Designing a minibinder against the ATP synthase epsilon chain

The target is the ATP synthase epsilon chain from Planctomycetia.

Target sequence: MNDPRLDLIIRTPRAIIFEGRVDSLRVASETGQVGIRPRMEPLVLAVEPGLVLVKSSGQTTYAGTAGGLLRCDGKQAHFLTPLAVYGSELETVASQLEAALDSPSVELEARETLGRLERSILRELQDSDEKRGQPNGKGV

Starting binder sequence: HKETIKTFEEILEDLAKQIKETFKRLNDEGGKMSLEERMKLIDEIFDLYKQYVFTDHGFIQFLKRNSQ

Co-folded model of the target and the binder:
């Protein structure tokens, strides 16, 4: 099977965490796992904090993120998140993400106030997504 | 520094409001829109979120610089 690929960018304000051509990725939404594939209908999706599975050339790699917003137009997938780590080993990436999310710091304390606003945005987007349930996935 | 903190908070709150309003419009009216029109709203939501995340990052850097 010869499938087209996606140009994937995972980005934080500090850096591009991953940029490359991939076969697909899988992200978590509030309602479950969502597969992002080439030639899919354009969408914007709220991604839960956790792991993103990136599949390319028969291998799976991982991004651990604080959640964020994913846009895909069928050719490019662009995931914006405030915090991400990337790696080839699931346990390592998961541990690094957990440590980053739980690390006490002046930076993290200051973000707590603003993080509530960010979580509210993501929760609202997820609620809207759930209500529509992929409305008319036919793409008119 | 308190005025600067308030300004960042106001910008982020305004961006959050715009994101919610634009997403609600996409959900409420998306079925009546052409593909091109939906893509414009998707791009707008994504751009607003980009502004939010980058502004939040800038605020954190400001707090780091001004914390003693």
């Amino acid at each position: 099977m010869n499938d087209p690929r996606l140009d994937l960018i995972i980005r934080t304000p500090r850096a591009i965490i991953f940029e490359g051509r991939v076969d697909s990725l899988r992200v978590a939404s509030e309602t479950g796992q969502v597969g992002i594939r080439p030639r899919m209908e354009p969408l914007v999706l709220a991604v839960e904090p956790g792991l993103v599975l990136v599949k390319s050339s028969g291998q799976t790699t991982y991004a651990g993120t604080a959640g964020g917003l994913l846009r895909c137009d069928g050719k490019q997938a662009h995931f914006l998140t405030p915090l991400a780590v990337y790696g080839s080993e699931l346990e390592t990436v998961a541990s690094q993400l957990e440590a980053a999310l739980d690390s006490p710091s002046v930076e993290l304390e200051a973000r707590e106030t603003l993080g509530r606003l960010e979580r509210s945005i993501l929760r609202e987007l997820q609620d809207s997504d759930e209500k529509r349930g992929q409305p008319n996935g036919k793409g008119v | 520094h308190k005025e600067t903190i308030k300004t960042f908070e106001e910008i982020l709150e305004d961006l959050a409001k715009q994101i919610k309003e634009t997403f609600k419009r996409l959900n409420d009216e998306g079925g009546k829109m052409s593909l091109e029109e939906r893509m414009k709203l998707i791009d707008e939501i994504f751009d607003l979120y980009k502004q939010y995340v980058f502004t939040d990052h800038g605020f954190i850097q400001f707090l780091k610089r001004n914390s003693q």

All structures and all gains or losses in binding described here are computed predictions, unchecked by experiment.

1. The binder mutations Leu35Phe/Leu63Phe are predicted to be harmful relative to the reference, the best design so far, which here is the starting sequence. Both leucines sit on the binder's second helix, Leu35 against target Pro42 and Leu63 against target Ala110. Aromatic rings may be too bulky there, but the variant has no reliable pose to show it.

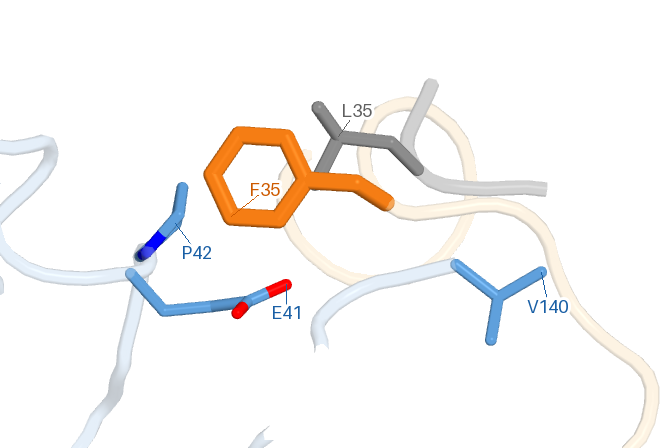
Leu35Phe overlaid on the reference pose near target Glu41 and Pro42, with the old side chain gray, the new one orange and target residues blue. These views use one predicted model apiece and draw its polar contacts as dashes; the description keeps to bonds found in a majority of the models.

2. With Phe23Met/Tyr49Arg, computed binding goes down sharply. Phe23, on the binder's first helix, lies against target Val44, Leu125 and Ser128. Tyr49, on the second, covers target Gly68, Leu69 and Leu80 and hydrogen-bonds to Glu118. The new placement is uncertain, but removing these rings and bringing a charge to a largely nonpolar surface is plausibly costly.

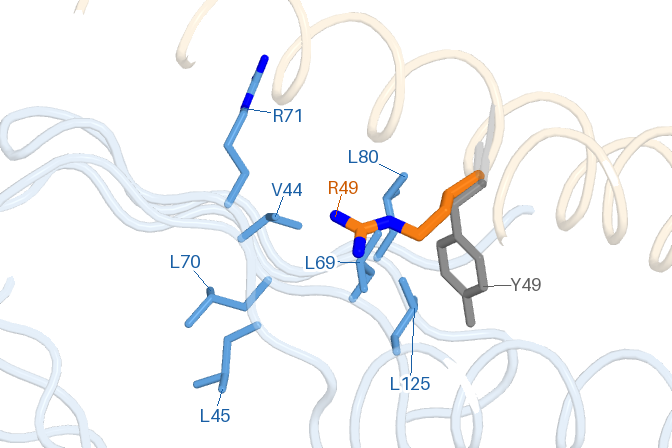
Tyr49Arg overlaid on the reference pose, with target Val44, Leu69 and Leu80.

3. Ile45Leu/Phe46Ile is predicted to be very harmful. In the reference, Ile45 touches target Val44, while Phe46 spreads over Leu69, Arg71, His78 and Leu80 on the target's strands. Both replacements remain hydrophobic, which suggests a problem of shape, although no dependable complex emerges.

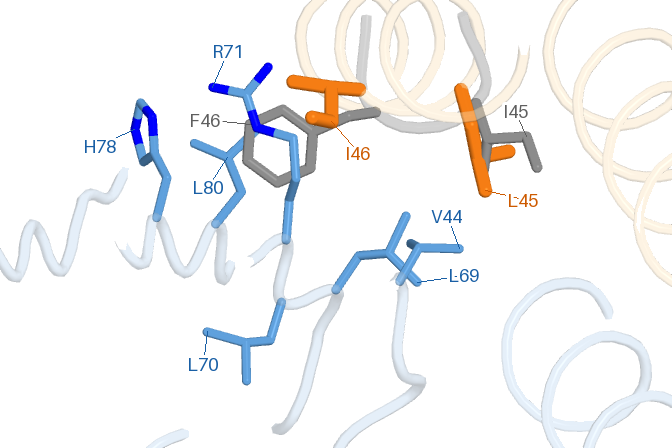
Phe46Ile and Ile45Leu overlaid on the reference pose, with target Val44, Leu69, Arg71 and His78.

4. Phe23Trp/His57Phe is predicted to be helpful, and this design becomes the reference. Trp23 keeps target Val44 and Leu125 and exchanges Ser128 for Leu69, a more hydrophobic partner for its larger ring. Phe57 meets target Pro13 and Arg14, as the histidine did. Either mutation may account for the gain, which comes even though binder Tyr52 loses a hydrogen bond to the backbone of target Leu114, Ile60 leaves target Glu107, and Lys64 loses its salt bridge to that glutamate.

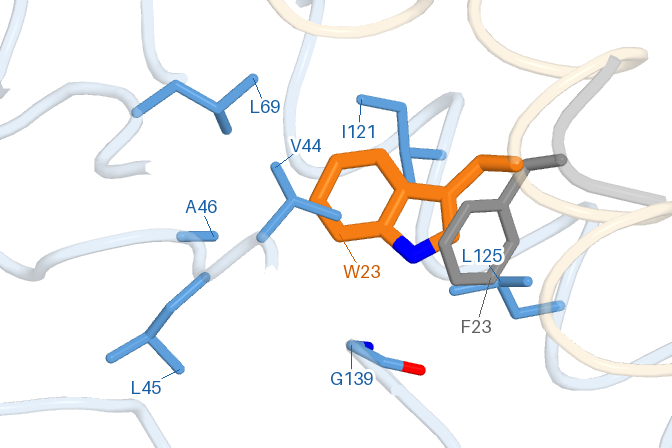
Phe23Trp with target Val44, Leu69 and Leu125.

5. Phe46Tyr/Tyr49Leu sends computed binding far down. The original rings share target Leu69 and Leu80. An added hydroxyl at 46 may lack a partner, and leucine at 49 may cover less surface, but the complex is too uncertain to separate these explanations.

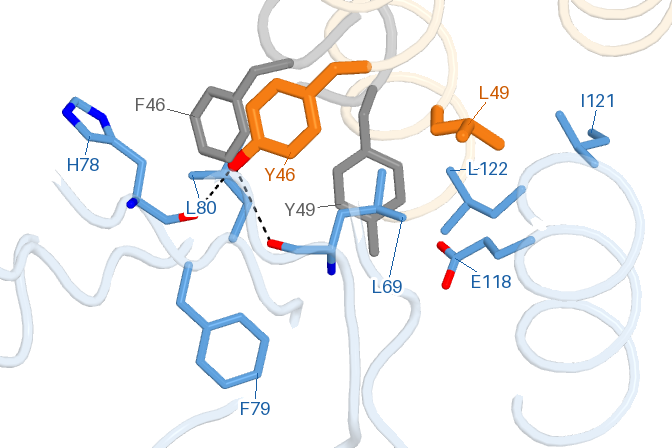
Tyr49Leu and Phe46Tyr with target Leu69, His78 and Leu80.

6. For Lys24Ile/Tyr49Glu, the prediction is a large loss, with no settled binding mode. Lys24 has no lasting contact with the target, so suspicion falls on position 49. A carboxylate is a poor chemical match for target Gly68, Leu69 and Leu80, and could also be repelled by Glu118.

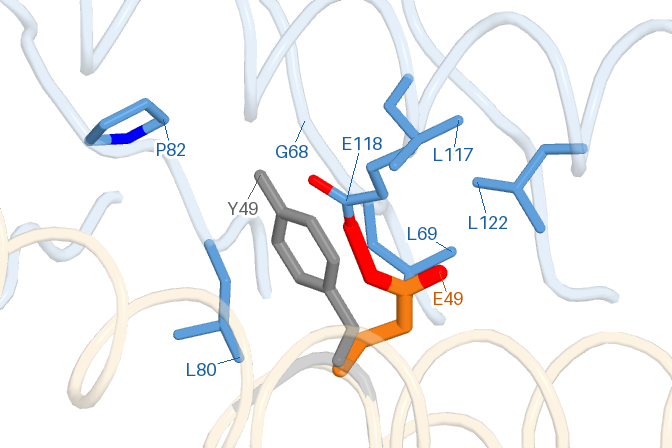
Tyr49Glu with target Gly68, Leu69, Leu80 and Glu118.

7. Phe46Gly/Tyr49Leu is expected to do serious harm. It removes both rings from the patch around target Leu69 and Leu80, and glycine may also loosen the helix. The pose is again unresolved. Tyr49Leu is shared with design 5, so it could underlie both losses.

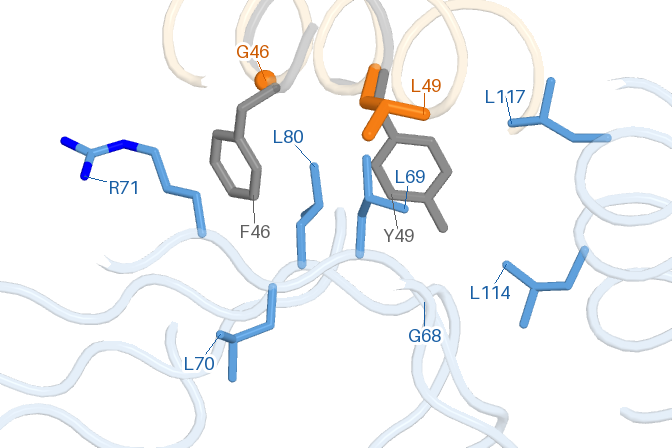
Tyr49Leu and Phe46Gly overlaid on the reference pose, with target Leu69, Arg71 and Leu80.

8. Under Leu26Val/Asn27Leu, computed binding goes down. These first-helix residues only graze the target, Leu26 at Val44 and Asn27 at Ser128 and Asp129. Such light contacts hardly explain the result, and the variant cannot be placed reliably. Valine's weaker preference for helices might contribute.

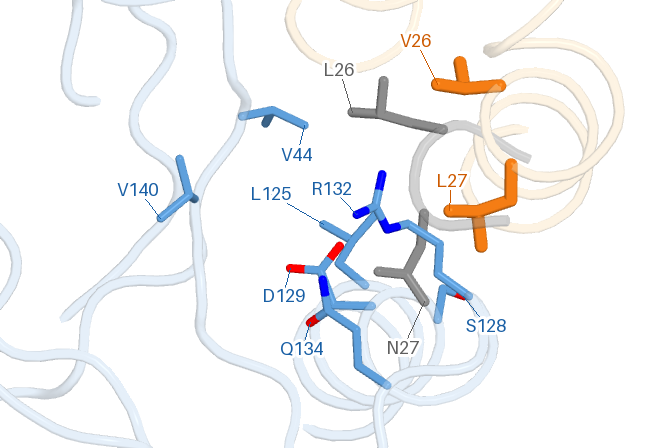
Asn27Leu and Leu26Val with target Val44, Ser128 and Asp129.

9. Ile19Leu/Val53Leu is predicted to be very helpful, and both mutations pass into a new reference. Position 19 rests on target Ile121 before and after. Val53 touches only target Pro13, whereas the longer Leu53 also reaches Leu80, Thr81 and Pro82. Better filling of this mostly nonpolar site is the likelier source of the gain, though the mutations are not tested separately.

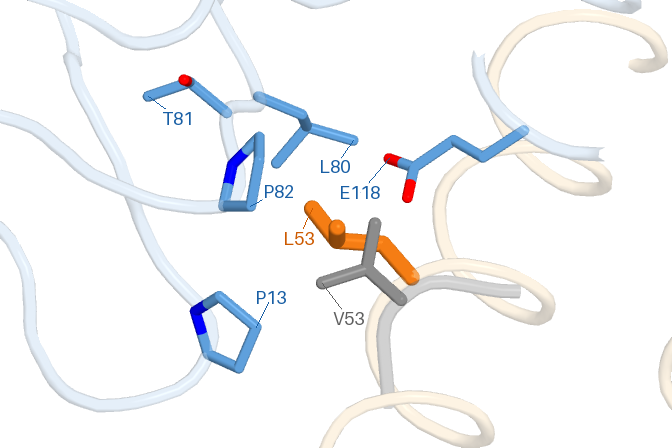
Val53Leu with target Pro13, Leu80, Thr81 and Pro82.

10. With Gly30Asn/Phe54Lys, computed binding drops steeply. Position 30 stays clear of the target. Phe54 lies against target Arg11 and Pro13, while Lys54 finds no stable partner, perhaps because the arginine repels it. Binder Leu53 also loses target Pro13, and Phe46 loses target Leu69. New contacts, from Asn27 to the backbone of target Ser128 and from Leu63 to target Ala110, do not compensate.

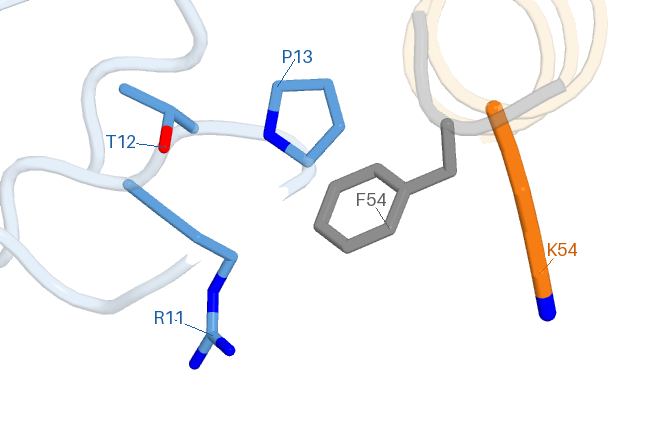
Phe54Lys with target Arg11, Thr12 and Pro13.

11. Phe46Ala/Lys64Glu/Ser67Gly is predicted to be harmless but no improvement, so the reference stands. Ala46 keeps only target Arg71, giving up Leu69, His78 and Leu80. Glu64 brushes target Ser105 and removes the positive charge that Lys64 held near target Arg14, while position 67 makes no lasting contact. Elsewhere, Trp23 gains target Ala46, but Lys20 and Ile42 lose target Ile121 and Arg71, respectively. Charge relief might offset the lost packing; in this combination, at least, the ring at 46 is dispensable.

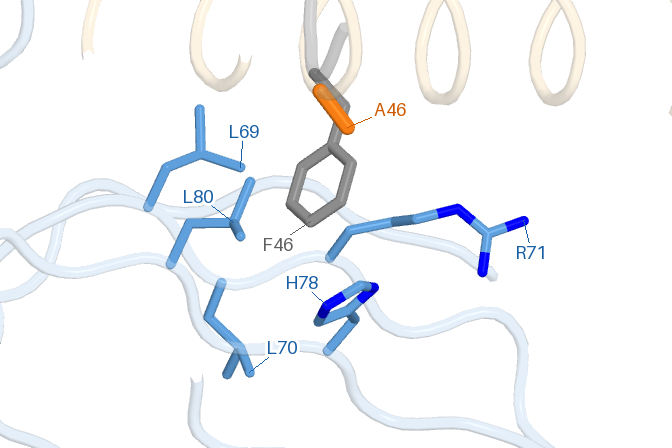
Phe46Ala with target Leu69, Arg71, His78 and Leu80.

12. Leu53Val/Asp56Asn/Lys64Glu lowers computed binding. Val53 retreats to target Pro13 alone, leaving Leu80, Thr81 and Pro82, and neighboring Phe54 loses target Arg11. Asn56 skims target Leu114 as the aspartate did, and Glu64 has no steady partner. The result mirrors design 9 and strengthens the inference that leucine's extra reach matters.

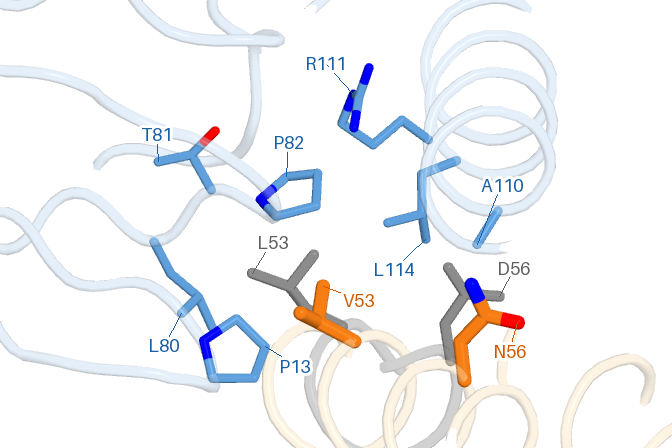
Leu53Val and Asp56Asn with target Pro13, Leu80, Pro82 and Leu114.

13. With Met39Glu/Lys50His/Gly58Asp, computed binding goes up, and all three mutations are carried forward. His50 keeps the contact with target Leu80 without holding lysine's positive charge beside Arg11. Glu39 still rests on target Pro42, although it brings a negative charge near Asp73. Position 58 remains out of contact, but replacing glycine may steady the helix. Less repulsion at 50 and a firmer helix are both plausible contributors.

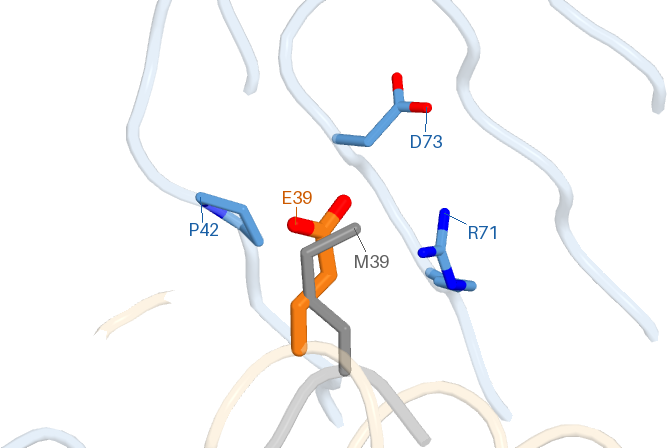
Met39Glu with target Pro42, Arg71 and Asp73.

14. Leu26Asp/Phe54Ser/Phe59Asn is predicted to be severely harmful and yields no trustworthy pose. In the reference, Leu26 lightly touches target Val44 and Arg132, Phe54 covers target Arg11 and Pro13, and Phe59 meets target Leu114. Small polar groups probably cannot replace this nonpolar surface. As in design 10, a large loss accompanies removal of Phe54.

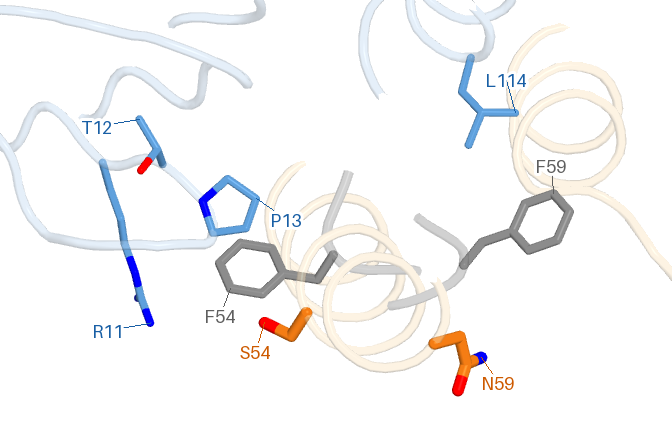
Phe54Ser and Phe59Asn overlaid on the reference pose, with target Arg11, Pro13 and Leu114.

15. Gly31Gln/Ile60Val leaves computed binding about level, and the reference is kept. Position 31 has no regular target partner in either form. Ile60 lies against Ala110 and Leu114 on the target's helix, while the shorter valine just grazes Glu107 and Arg111. Binder Lys20 gains a salt bridge to target Glu124. Close packing at 60 appears to be optional in this design.

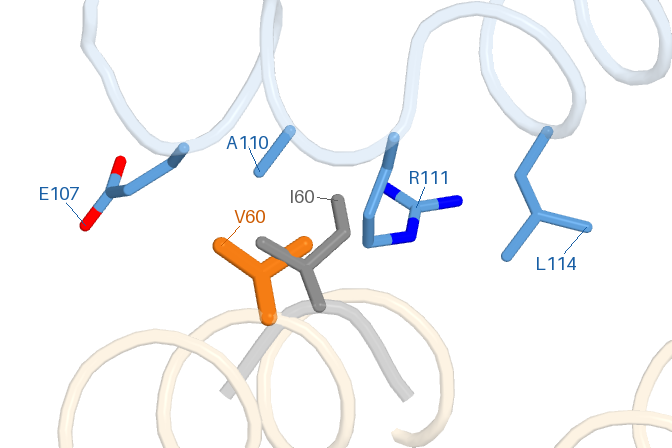
Ile60Val with target Glu107, Ala110, Arg111 and Leu114.

16. The prediction for Asp43Lys/Leu53Phe is that it is harmful. Lys43 still touches target Arg71, but a like charge replaces the aspartate's salt bridge. Phe53 keeps the leucine's partners and adds target Arg111 and Leu114. Binder Tyr49 gains packing against target Glu118, while Lys20 and Phe46 lose target Glu124 and Leu70, respectively. The charge reversal may outweigh the ring's wider reach, or the ring may crowd its site.

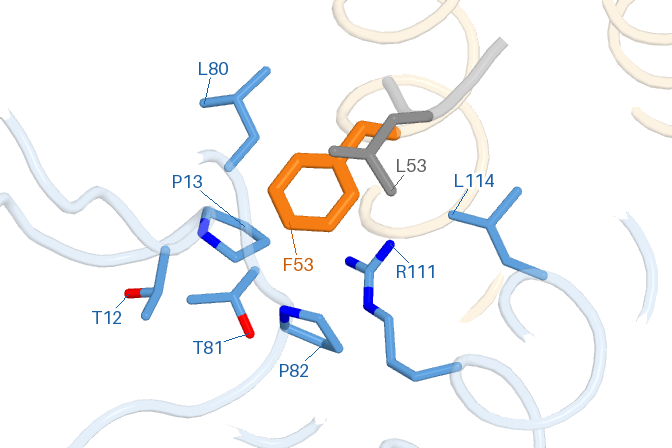
Leu53Phe with target Pro13, Leu80, Pro82, Arg111 and Leu114.

17. Phe46Arg/Phe57Leu/Gln68Met brings a large fall in computed binding, and the binder's position becomes uncertain. Phe46 spans target Leu69, Leu70, Arg71, His78 and Leu80, Phe57 covers target Pro13 and Arg14, and the terminal Gln68 has no steady contact. Since alanine is tolerated at 46 in design 11, a positive charge beside target Arg71 is a likelier problem than loss of that ring alone. The change at 57 may add to it.

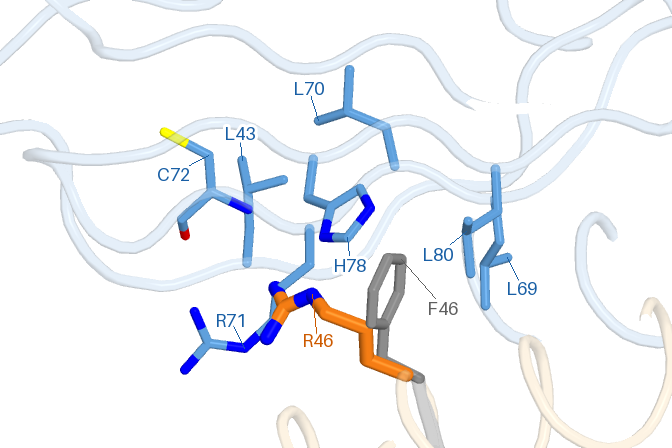
Phe46Arg overlaid on the reference pose, with target Leu69, Arg71, His78 and Leu80.

18. Tyr49Asn/Ile60Asp is predicted to be strongly harmful. Asn49 retains only target Leu69, losing Gly68, Leu80 and the hydrogen bond to Glu118. Asp60 leaves target Ala110 and Leu114 and sits near the like-charged Glu109, and binder Lys20 loses target Glu124. Both mutations trade packing for poorly matched polar groups, so either could be responsible.

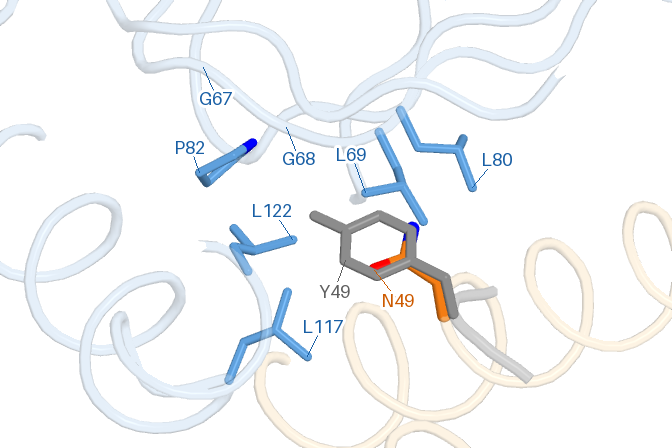
Tyr49Asn with target Gly68, Leu69 and Leu80.

The best design overall is design 13, which carries Ile19Leu/Phe23Trp/Met39Glu/Lys50His/Val53Leu/His57Phe/Gly58Asp. It is predicted to bind far better than the starting sequence, and its interface is modelled with confidence.

Final binder sequence: HKETIKTFEEILEDLAKQLKETWKRLNDEGGKMSLEEREKLIDEIFDLYHQYLFTDFDFIQFLKRNSQ

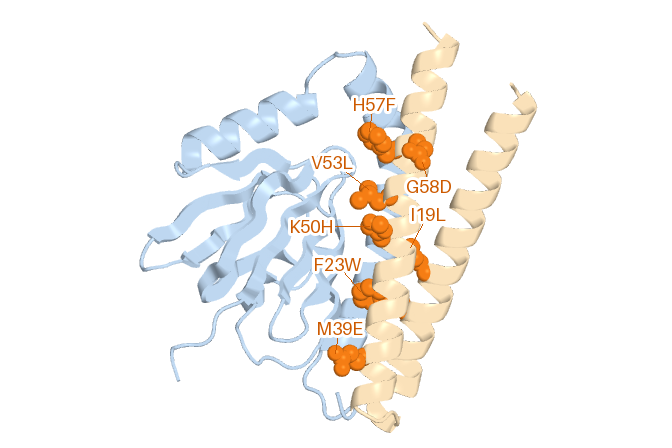
The final complex, with the target pale blue, the binder pale orange and side chains that differ from the start as orange spheres.

The predictions favor a binder that covers the nonpolar surface between the target's strands and helices. Tyrosine is preferred at binder position 49, where it covers target Gly68, Leu69 and Leu80 and hydrogen-bonds to Glu118. Every design that replaces it fares far worse, though always alongside another mutation. Leucine at 53 suits the site between target Pro13 and Pro82, which valine appears to underfill. Tryptophan at 23 fits target Val44, Leu69 and Leu125, and phenylalanines at 54 and 57 flank target Pro13. Position 46 packs broadly as phenylalanine, yet accepts alanine in one combination.

Around this core, the predictions lean toward aspartate at binder position 43, paired with target Arg71, a largely uncharged residue at 50, and a nonpolar one at 60. The patterns to avoid are positive charges beside target Arg11 or Arg71, and charged or small polar side chains in place of the rings at 49 and 54. Because the mutations come in groups, each of these preferences remains an inference.